The target was a bacterial DUF503 domain-containing protein.

Target sequence: MPIGVLTLELHLPEAHSLKEKRFVVRKIKDRLRSRFNVAVAELDHQDLWQRALLGVVSISSDRKALQNLLEAVERESEEVLGRDLVGTELDFF

Starting nanobody (VHH), numbered sequentially along the chain: QVQLVESGGGMVQPGGSLRLSCAASGFTFNIFGMSWVRRAPGKGPEWVSTIGLKYGTTSYADSVKGRFTISRDNAKNTLYLQMNSLKPEDTALYYCTALEWRRISGYYYDKEYWGQGTQVTVSS

Predicted starting complex, target first:
Amino acid sequence: MPIGVLTLELHLPEAHSLKEKRFVVRKIKDRLRSRFNVAVAELDHQDLWQRALLGVVSISSDRKALQNLLEAVERESEEVLGRDLVGTELDFF
Amino acid sequence: QVQLVESGGGMVQPGGSLRLSCAASGFTFNIFGMSWVRRAPGKGPEWVSTIGLKYGTTSYADSVKGRFTISRDNAKNTLYLQMNSLKPEDTALYYCTALEWRRISGYYYDKEYWGQGTQVTVSS
């Protein structure tokens, strides 16, 4: 019954409008959903143009497989976001 | 406390190579990635390259792709920038930077650390 939650903290110093932020957030959300069996949502910082907190969740009966999946998501996020990804946290329940 | 000390700059002819180093200490904070930023005379800072702390993914400004390689030695807490095929337009003061992100008691903050820079001069 393990549930895994990966949080991604984004810092977008070059975003000068909500539109620019939404573009970056949409791009990473679509990339992760298309490549991984995960649900993705923006969890916080909706009122900030230059910050976003994204949540990525999945479940599995196999704890190691769940961890491997979310670590792969974390790696992909680092590759796509580069310097805009400023923090991550991986938790299991 | 995070401290960043750059070295390896100098004068070199066009087409030459240099390897910059950045000695980092005080990594008791979660530092996600490290970058090289350069400042040419009379110009603002220009991002050069970034390496992700956890997986080591690299990215480069278009102006340096194929010529510069960022790397790090985790055992020595040292960041490197190998610069090949140097051009006069690469002349600049090169800075090592790190971005620390933390969440403390429901507050989010980040702190950007900069070294003092190391001068690279490319001239014939």

All structures and changes in binding described here came from prediction, and none was measured.

The first mutant put G52E and K54T into CDR2 of the starting design, which served as the template (the best design so far). In predicted binding, the advantage went to the template by a wide margin. Binder K54 had formed a salt bridge with target E74, while G52 had only grazed target E78. The mutant could not be placed reliably on the target. Removing a positive charge and adding a negative one beside these helix glutamates was probably unfavorable, though the two effects could not be separated.

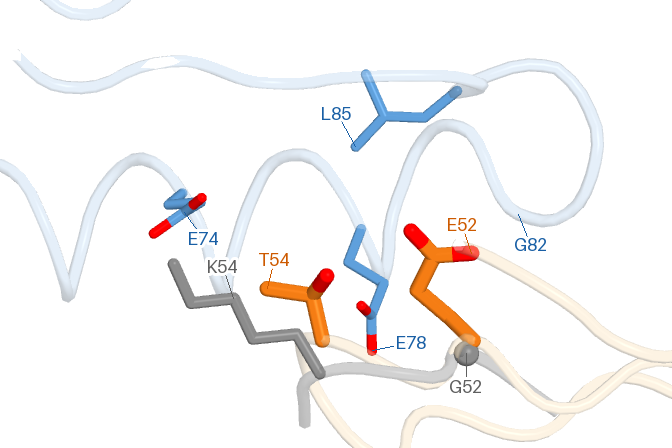
G52E and K54T overlaid on the template's pose, with old side chains in gray, new ones in orange and target E74, E78, G82 and L85 in blue. The close-ups each come from a single predicted structure, whose polar contacts are dashed; only those that persist from model to model count as bonds in the text.

According to the prediction, K54H in CDR2 with W101Q in CDR3 made the binder far worse at holding the target. No dependable complex emerged. A mostly neutral histidine would poorly replace the lysine's salt bridge to target E74, and glutamine lacks the broad ring that W101 had laid against target strand residues E9, V86 and G87. Either loss could have been responsible.

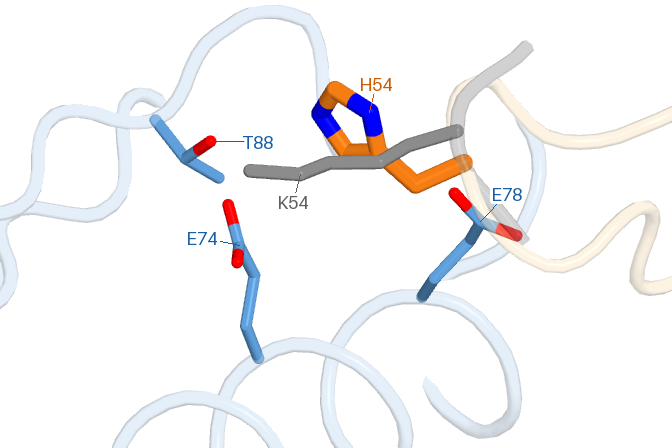
K54H overlaid on the template's pose, with target E74, E78 and T88.

For F32Y in CDR1, predicted binding stayed about level with the template, which was kept. Binder F32 had rested against target E78, L85, V86 and T88, whereas the tyrosine only brushed V86. Binder Y55 also lost its hydrogen bond to the backbone of target E71. The thinner contacts did not explain the tie, although they hinted that aromatic packing at position 32 was dispensable.

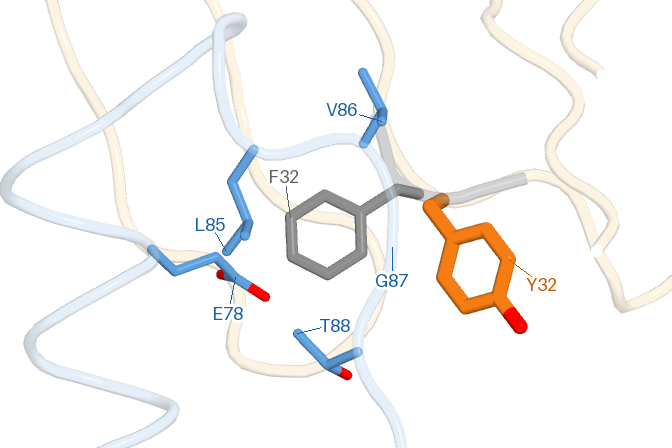
F32Y beside target E78 and L85 through T88.

Under G33R in CDR1 and G52Y in CDR2, the modelled interface became much stronger, and this mutant became the template. Neither glycine had offered the target much. Binder R33 now hydrogen-bonded to the backbone of target loop residues R83 and L85, despite lying close to the like charge of R83. Binder Y52 lay against target E78, G82 and L85 and hydrogen-bonded to the G82 backbone. The pose shifted, bringing framework W47 against target G82 and costing binder Y55 contacts with target E71 and E78. Reaching the loop backbone probably drove the gain, but neither mutation could be credited alone.

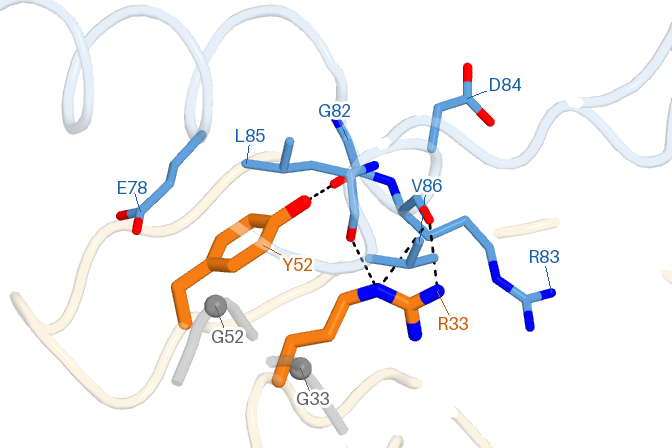
G33R and G52Y with target E78 and G82 through V86.

When the CDR2 pair T57R and S59K was set against the new template, predicted binding heavily favored the template. Binder T57 had hydrogen-bonded to target E78 and nestled against E78 and E79, and binder S59 had also touched E79. Positive side chains might seem suited to these acids, yet the mutant had no trustworthy pose. The longer residues may not have fitted so close to the helix.

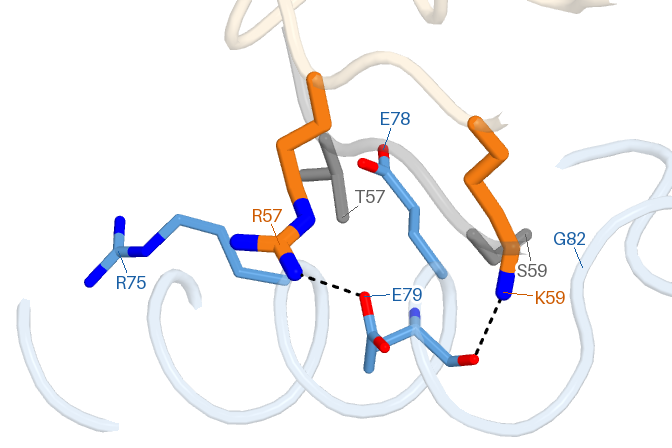
T57R and S59K with target R75, E78, E79 and G82.

F32Q, by the prediction, made the binder better at holding the target, and it was carried forward. The phenylalanine had lain along target L85 through T88. Glutamine kept the G87 contact and added hydrogen bonds to both the backbone and side chain of target T88, suggesting that this strand was better served by an amide than by a nonpolar ring. Elsewhere, binder R103 gained a salt bridge to target D91 and binder Y52 a hydrogen bond to the target L85 backbone, while some packing against target G82 and R83 was lost.

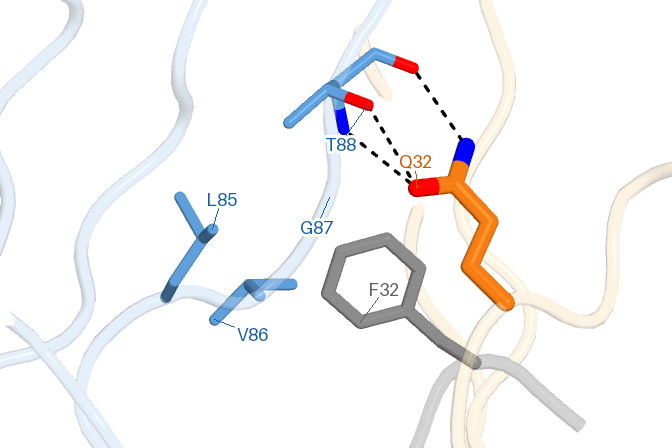
F32Q alongside target L85, V86, G87 and T88.

For T57H in CDR2, computed binding deteriorated sharply relative to the template. The small threonine had sat against target E78 and E79 while hydrogen-bonding to E78, and with histidine there the binder found no convincing position. Histidine can also form hydrogen bonds, so the size and shape of its ring were the likelier problem. This single mutation showed that position 57 was sensitive in its own right.

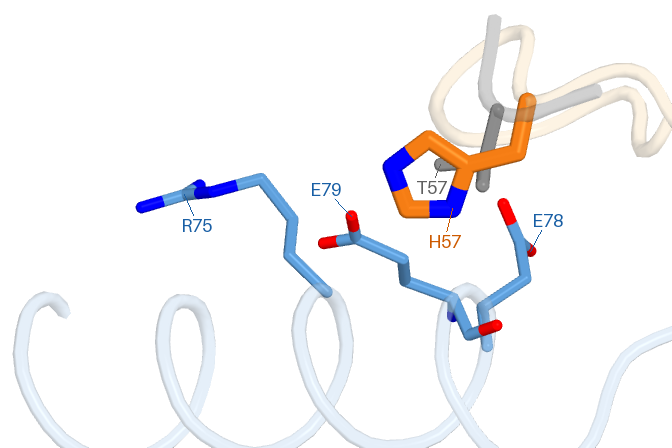
T57H near target R75, E78 and E79.

With K54Y in CDR2, the interface was expected to become much weaker. In this template, binder K54 formed salt bridges with both E71 and E74 on the target helix. A neutral tyrosine could form neither, and the mutant's placement was uncertain. The result suggested a need for positive charge here, consistent with the earlier double mutants carrying threonine or histidine at this position.

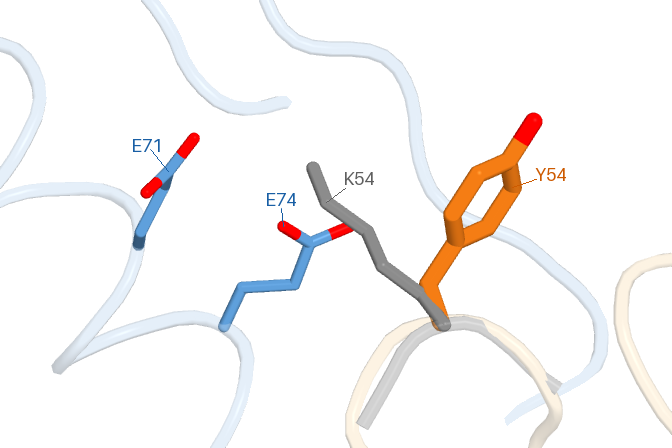
K54Y overlaid on the template's pose, with target E71 and E74.

T57N with W101N, compared with the template, left the template far ahead in predicted binding. No reliable pose was available to show new contacts. Binder W101 had covered target E9 and V86 through E89, a surface too broad for asparagine, and asparagine at binder position 57 may not have reproduced the threonine's fit against target E78 and E79. The share of each mutation remained unknown.

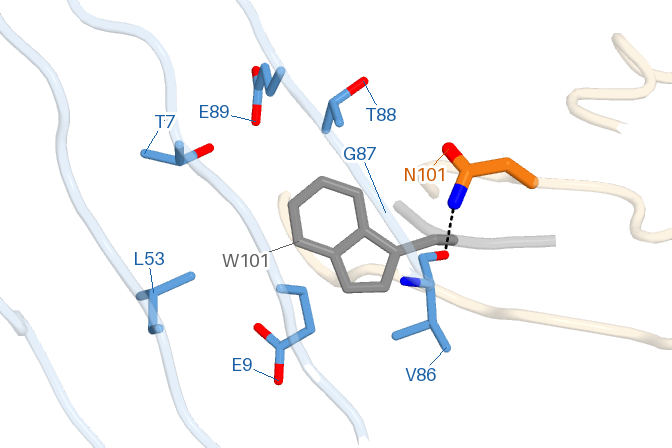
W101N with target T7, E9, L53 and V86 through E89.

According to the prediction, the CDR1 mutations Q32F and R33S made the binder worse at holding the target. The restored phenylalanine again lay along target L85 through T88, without the glutamine's hydrogen bonds to T88. Serine made no lasting contact where arginine had reached the backbone of target R83 and L85. Binder Y52 also lost some loop contacts, while S59 gained a hydrogen bond to the target E79 backbone. Since reversing F32Q could itself account for a decline, the cost of R33S was unclear.

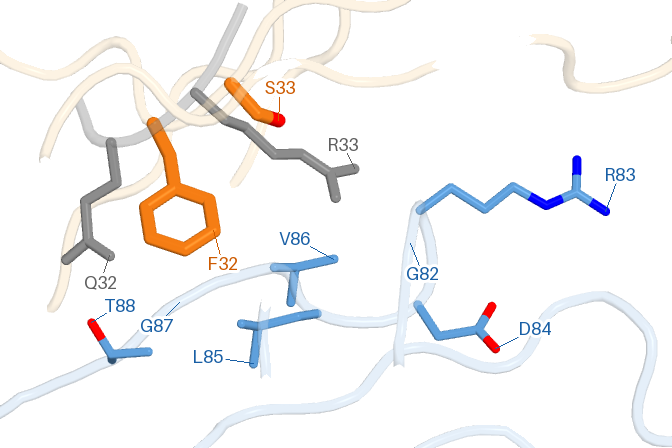
Q32F and R33S with target G82 through T88.

For Q32Y with R33G, modelled binding fell far below that of the template. The tyrosine hydrogen-bonded to target E78 and lay along L85 through T88, but the glutamine's bonds to T88 disappeared. Glycine left the arginine's loop hydrogen bonds unreplaced, and binder R103 lost its salt bridge to target D91. These polar losses apparently outweighed the new contacts, which included a hydrogen bond from binder W101 to the target T88 backbone.

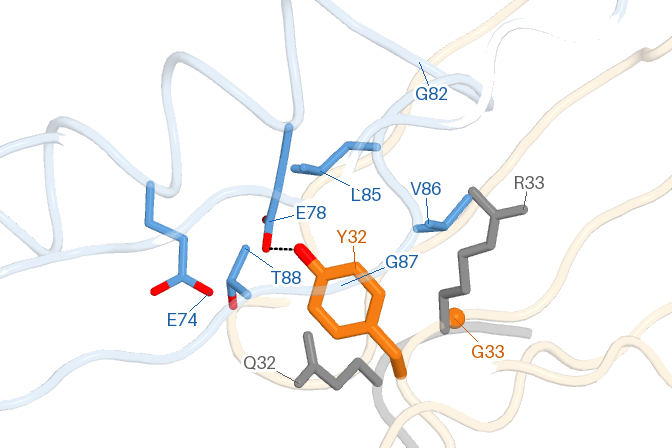
Q32Y and R33G with target E74, E78, G82 and L85 through T88.

Under Y52I in CDR2, the predicted interface became much weaker. Isoleucine still touched target E78 and G82, but it lost contact with L85, and its hydrocarbon side chain could not replace the tyrosine's hydrogen bonds to the G82 and L85 backbone. Binder Q32 also moved from target G87 and T88 toward L85 and V86. Position 52 therefore seemed to need both reach and a hydrogen-bonding tip.

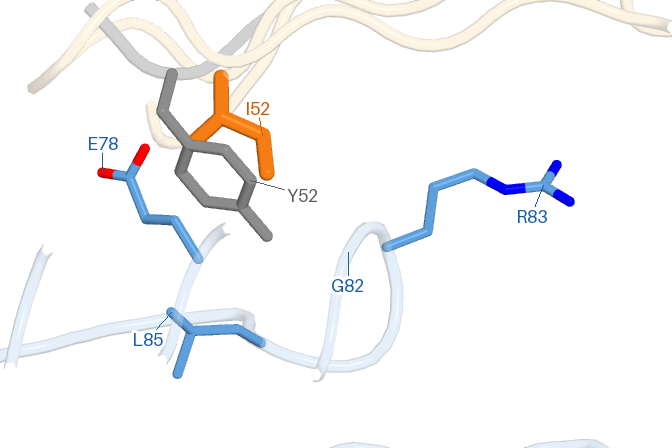
Y52I with target E78, G82, R83 and L85.

Between the CDR2 double mutant Y52V with T57K and the template, the computed binding advantage lay overwhelmingly with the template. The mutant had no well-defined pose. Valine would lack the tyrosine's reach to the backbone of target G82 and L85, and lysine put another long side chain where threonine had fitted against target E78 and E79. The earlier single mutants at these positions made both changes plausible causes.

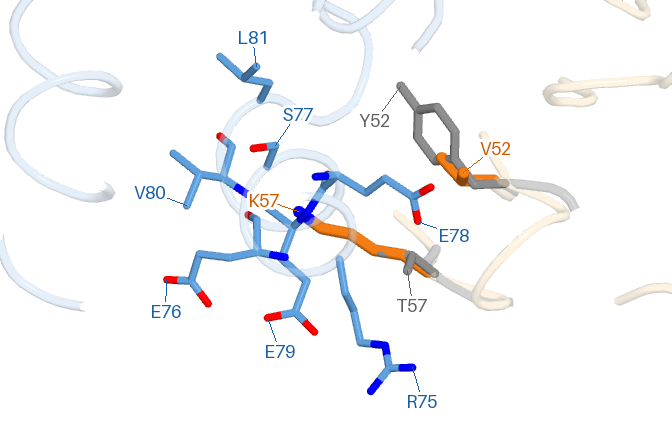
Y52V and T57K overlaid on the template's pose, with target R75 through L81.

Y52R in CDR2 with I104R in CDR3 was predicted to make the binder better at holding the target, and both mutations entered the template. Like the tyrosine, binder R52 lay against target E78 and L85 and hydrogen-bonded to the L85 backbone. It gave up target G82 but added a salt bridge to E78 and a hydrogen bond to the V86 backbone. Binder Y108 gained contact with target T7, while Q32 lost its bond to the target T88 side chain. Position 104 made no consistent contact before or after, so R52 was the likelier source of the gain, although a longer-range charge effect from R104 could not be excluded.

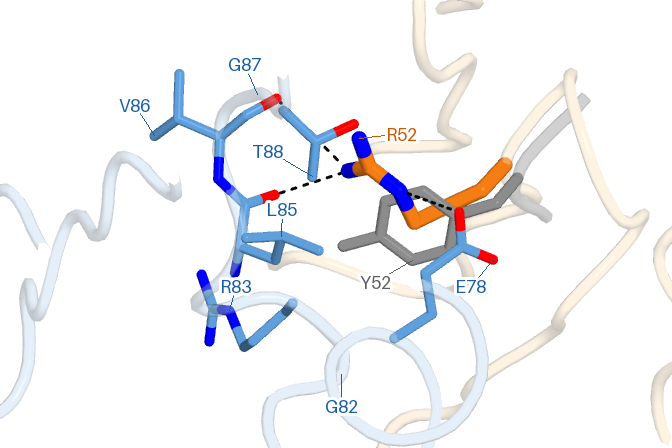
Y52R with target E78, G82, R83 and L85 through T88.

For R52T in CDR2 with D110W in CDR3, predicted binding deteriorated greatly relative to the template. Threonine touched and hydrogen-bonded to target E78 but lost the salt bridge and the backbone bonds to L85 and V86. The tryptophan spread over target E9, H11, R51 and V86, at the price of the aspartate's salt bridge to R51. Binder Q32 also lost its bond to the target T88 backbone. The added packing apparently could not repay these polar losses.

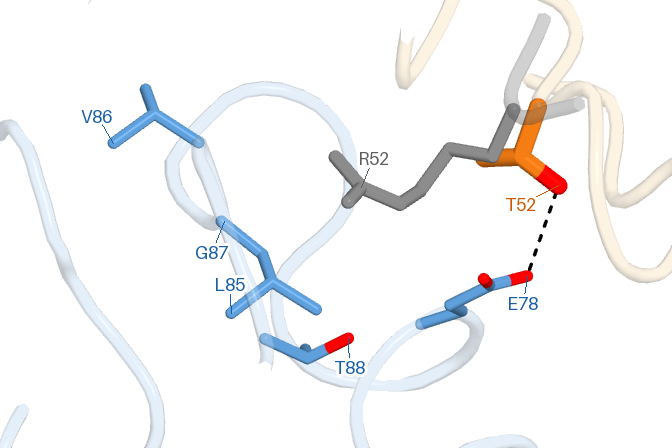
R52T with target E78 and L85 through T88.

With R33K in CDR1 and R52A in CDR2, the computed interface became far weaker. Binder K33 preserved the hydrogen bonds to the backbone of target R83 and L85. Alanine, however, only skimmed target E78, with none of the arginine's charge pairing or backbone bonds. The contacts pointed to R52A as the main cause, though it was not tested alone.

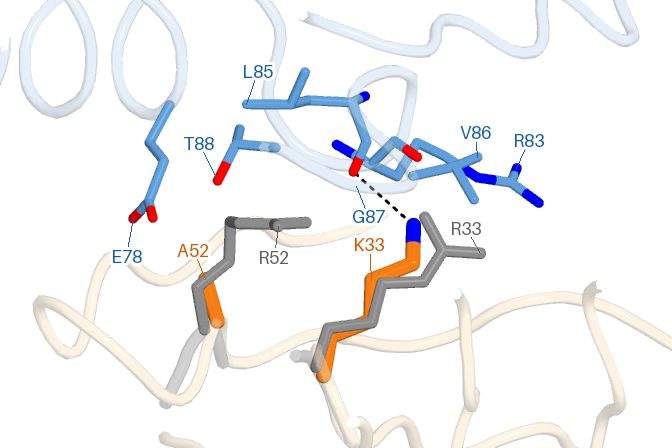
R33K and R52A with target E78, R83 and L85 through T88.

The best design overall carried F32Q, G33R, G52R and I104R relative to the start. It was predicted to bind far better than the starting nanobody, and its interface was modelled with confidence.

Final sequence: QVQLVESGGGMVQPGGSLRLSCAASGFTFNIQRMSWVRRAPGKGPEWVSTIRLKYGTTSYADSVKGRFTISRDNAKNTLYLQMNSLKPEDTALYYCTALEWRRRSGYYYDKEYWGQGTQVTVSS

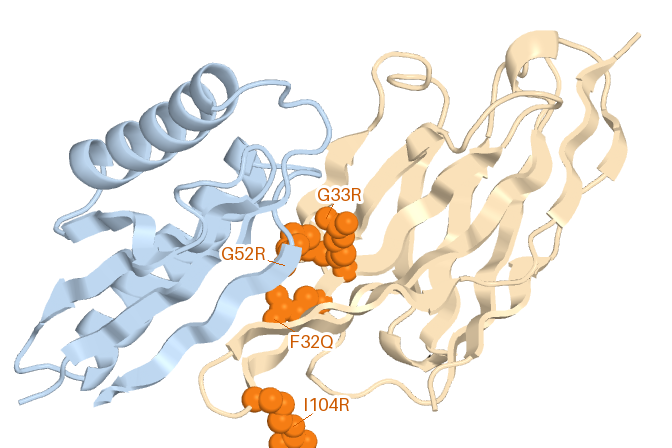
The final complex, with the target in pale blue, the binder in pale orange and the side chains that differ from the start as orange spheres.

Overall, the predictions favored a binder that paired charges with the target's acidic helix and hydrogen-bonded to the backbone of the following loop and strand. Binder position 52 did best with a long hydrogen-bond donor, either tyrosine or, in the best design, an arginine that engaged target E78, L85 and V86. Position 32 favored glutamine against target T88. At position 33, arginine and lysine both reached the backbone of target R83 and L85, although their contribution was never isolated. Along the helix, the predictions favored keeping the positive binder K54 beside target E74 and the small binder T57 against E78 and E79, with binder Y55 lying on E74, R75 and E78.

On the target strands, the best design kept the broad ring of binder W101 over E9 and V86 through E89, along with salt bridges from binder R103 to target E89 and D91 and from binder D110 to target R51. None of these was tested singly. The changes to avoid, by these predictions, were short or nonpolar side chains at binder position 52, loss of charge at 54 and added bulk at 57, even when that bulk carried a complementary charge. On weaker evidence, the predictions also argued against shrinking R33 or W101 and against trading the salt bridge of D110 for aromatic packing.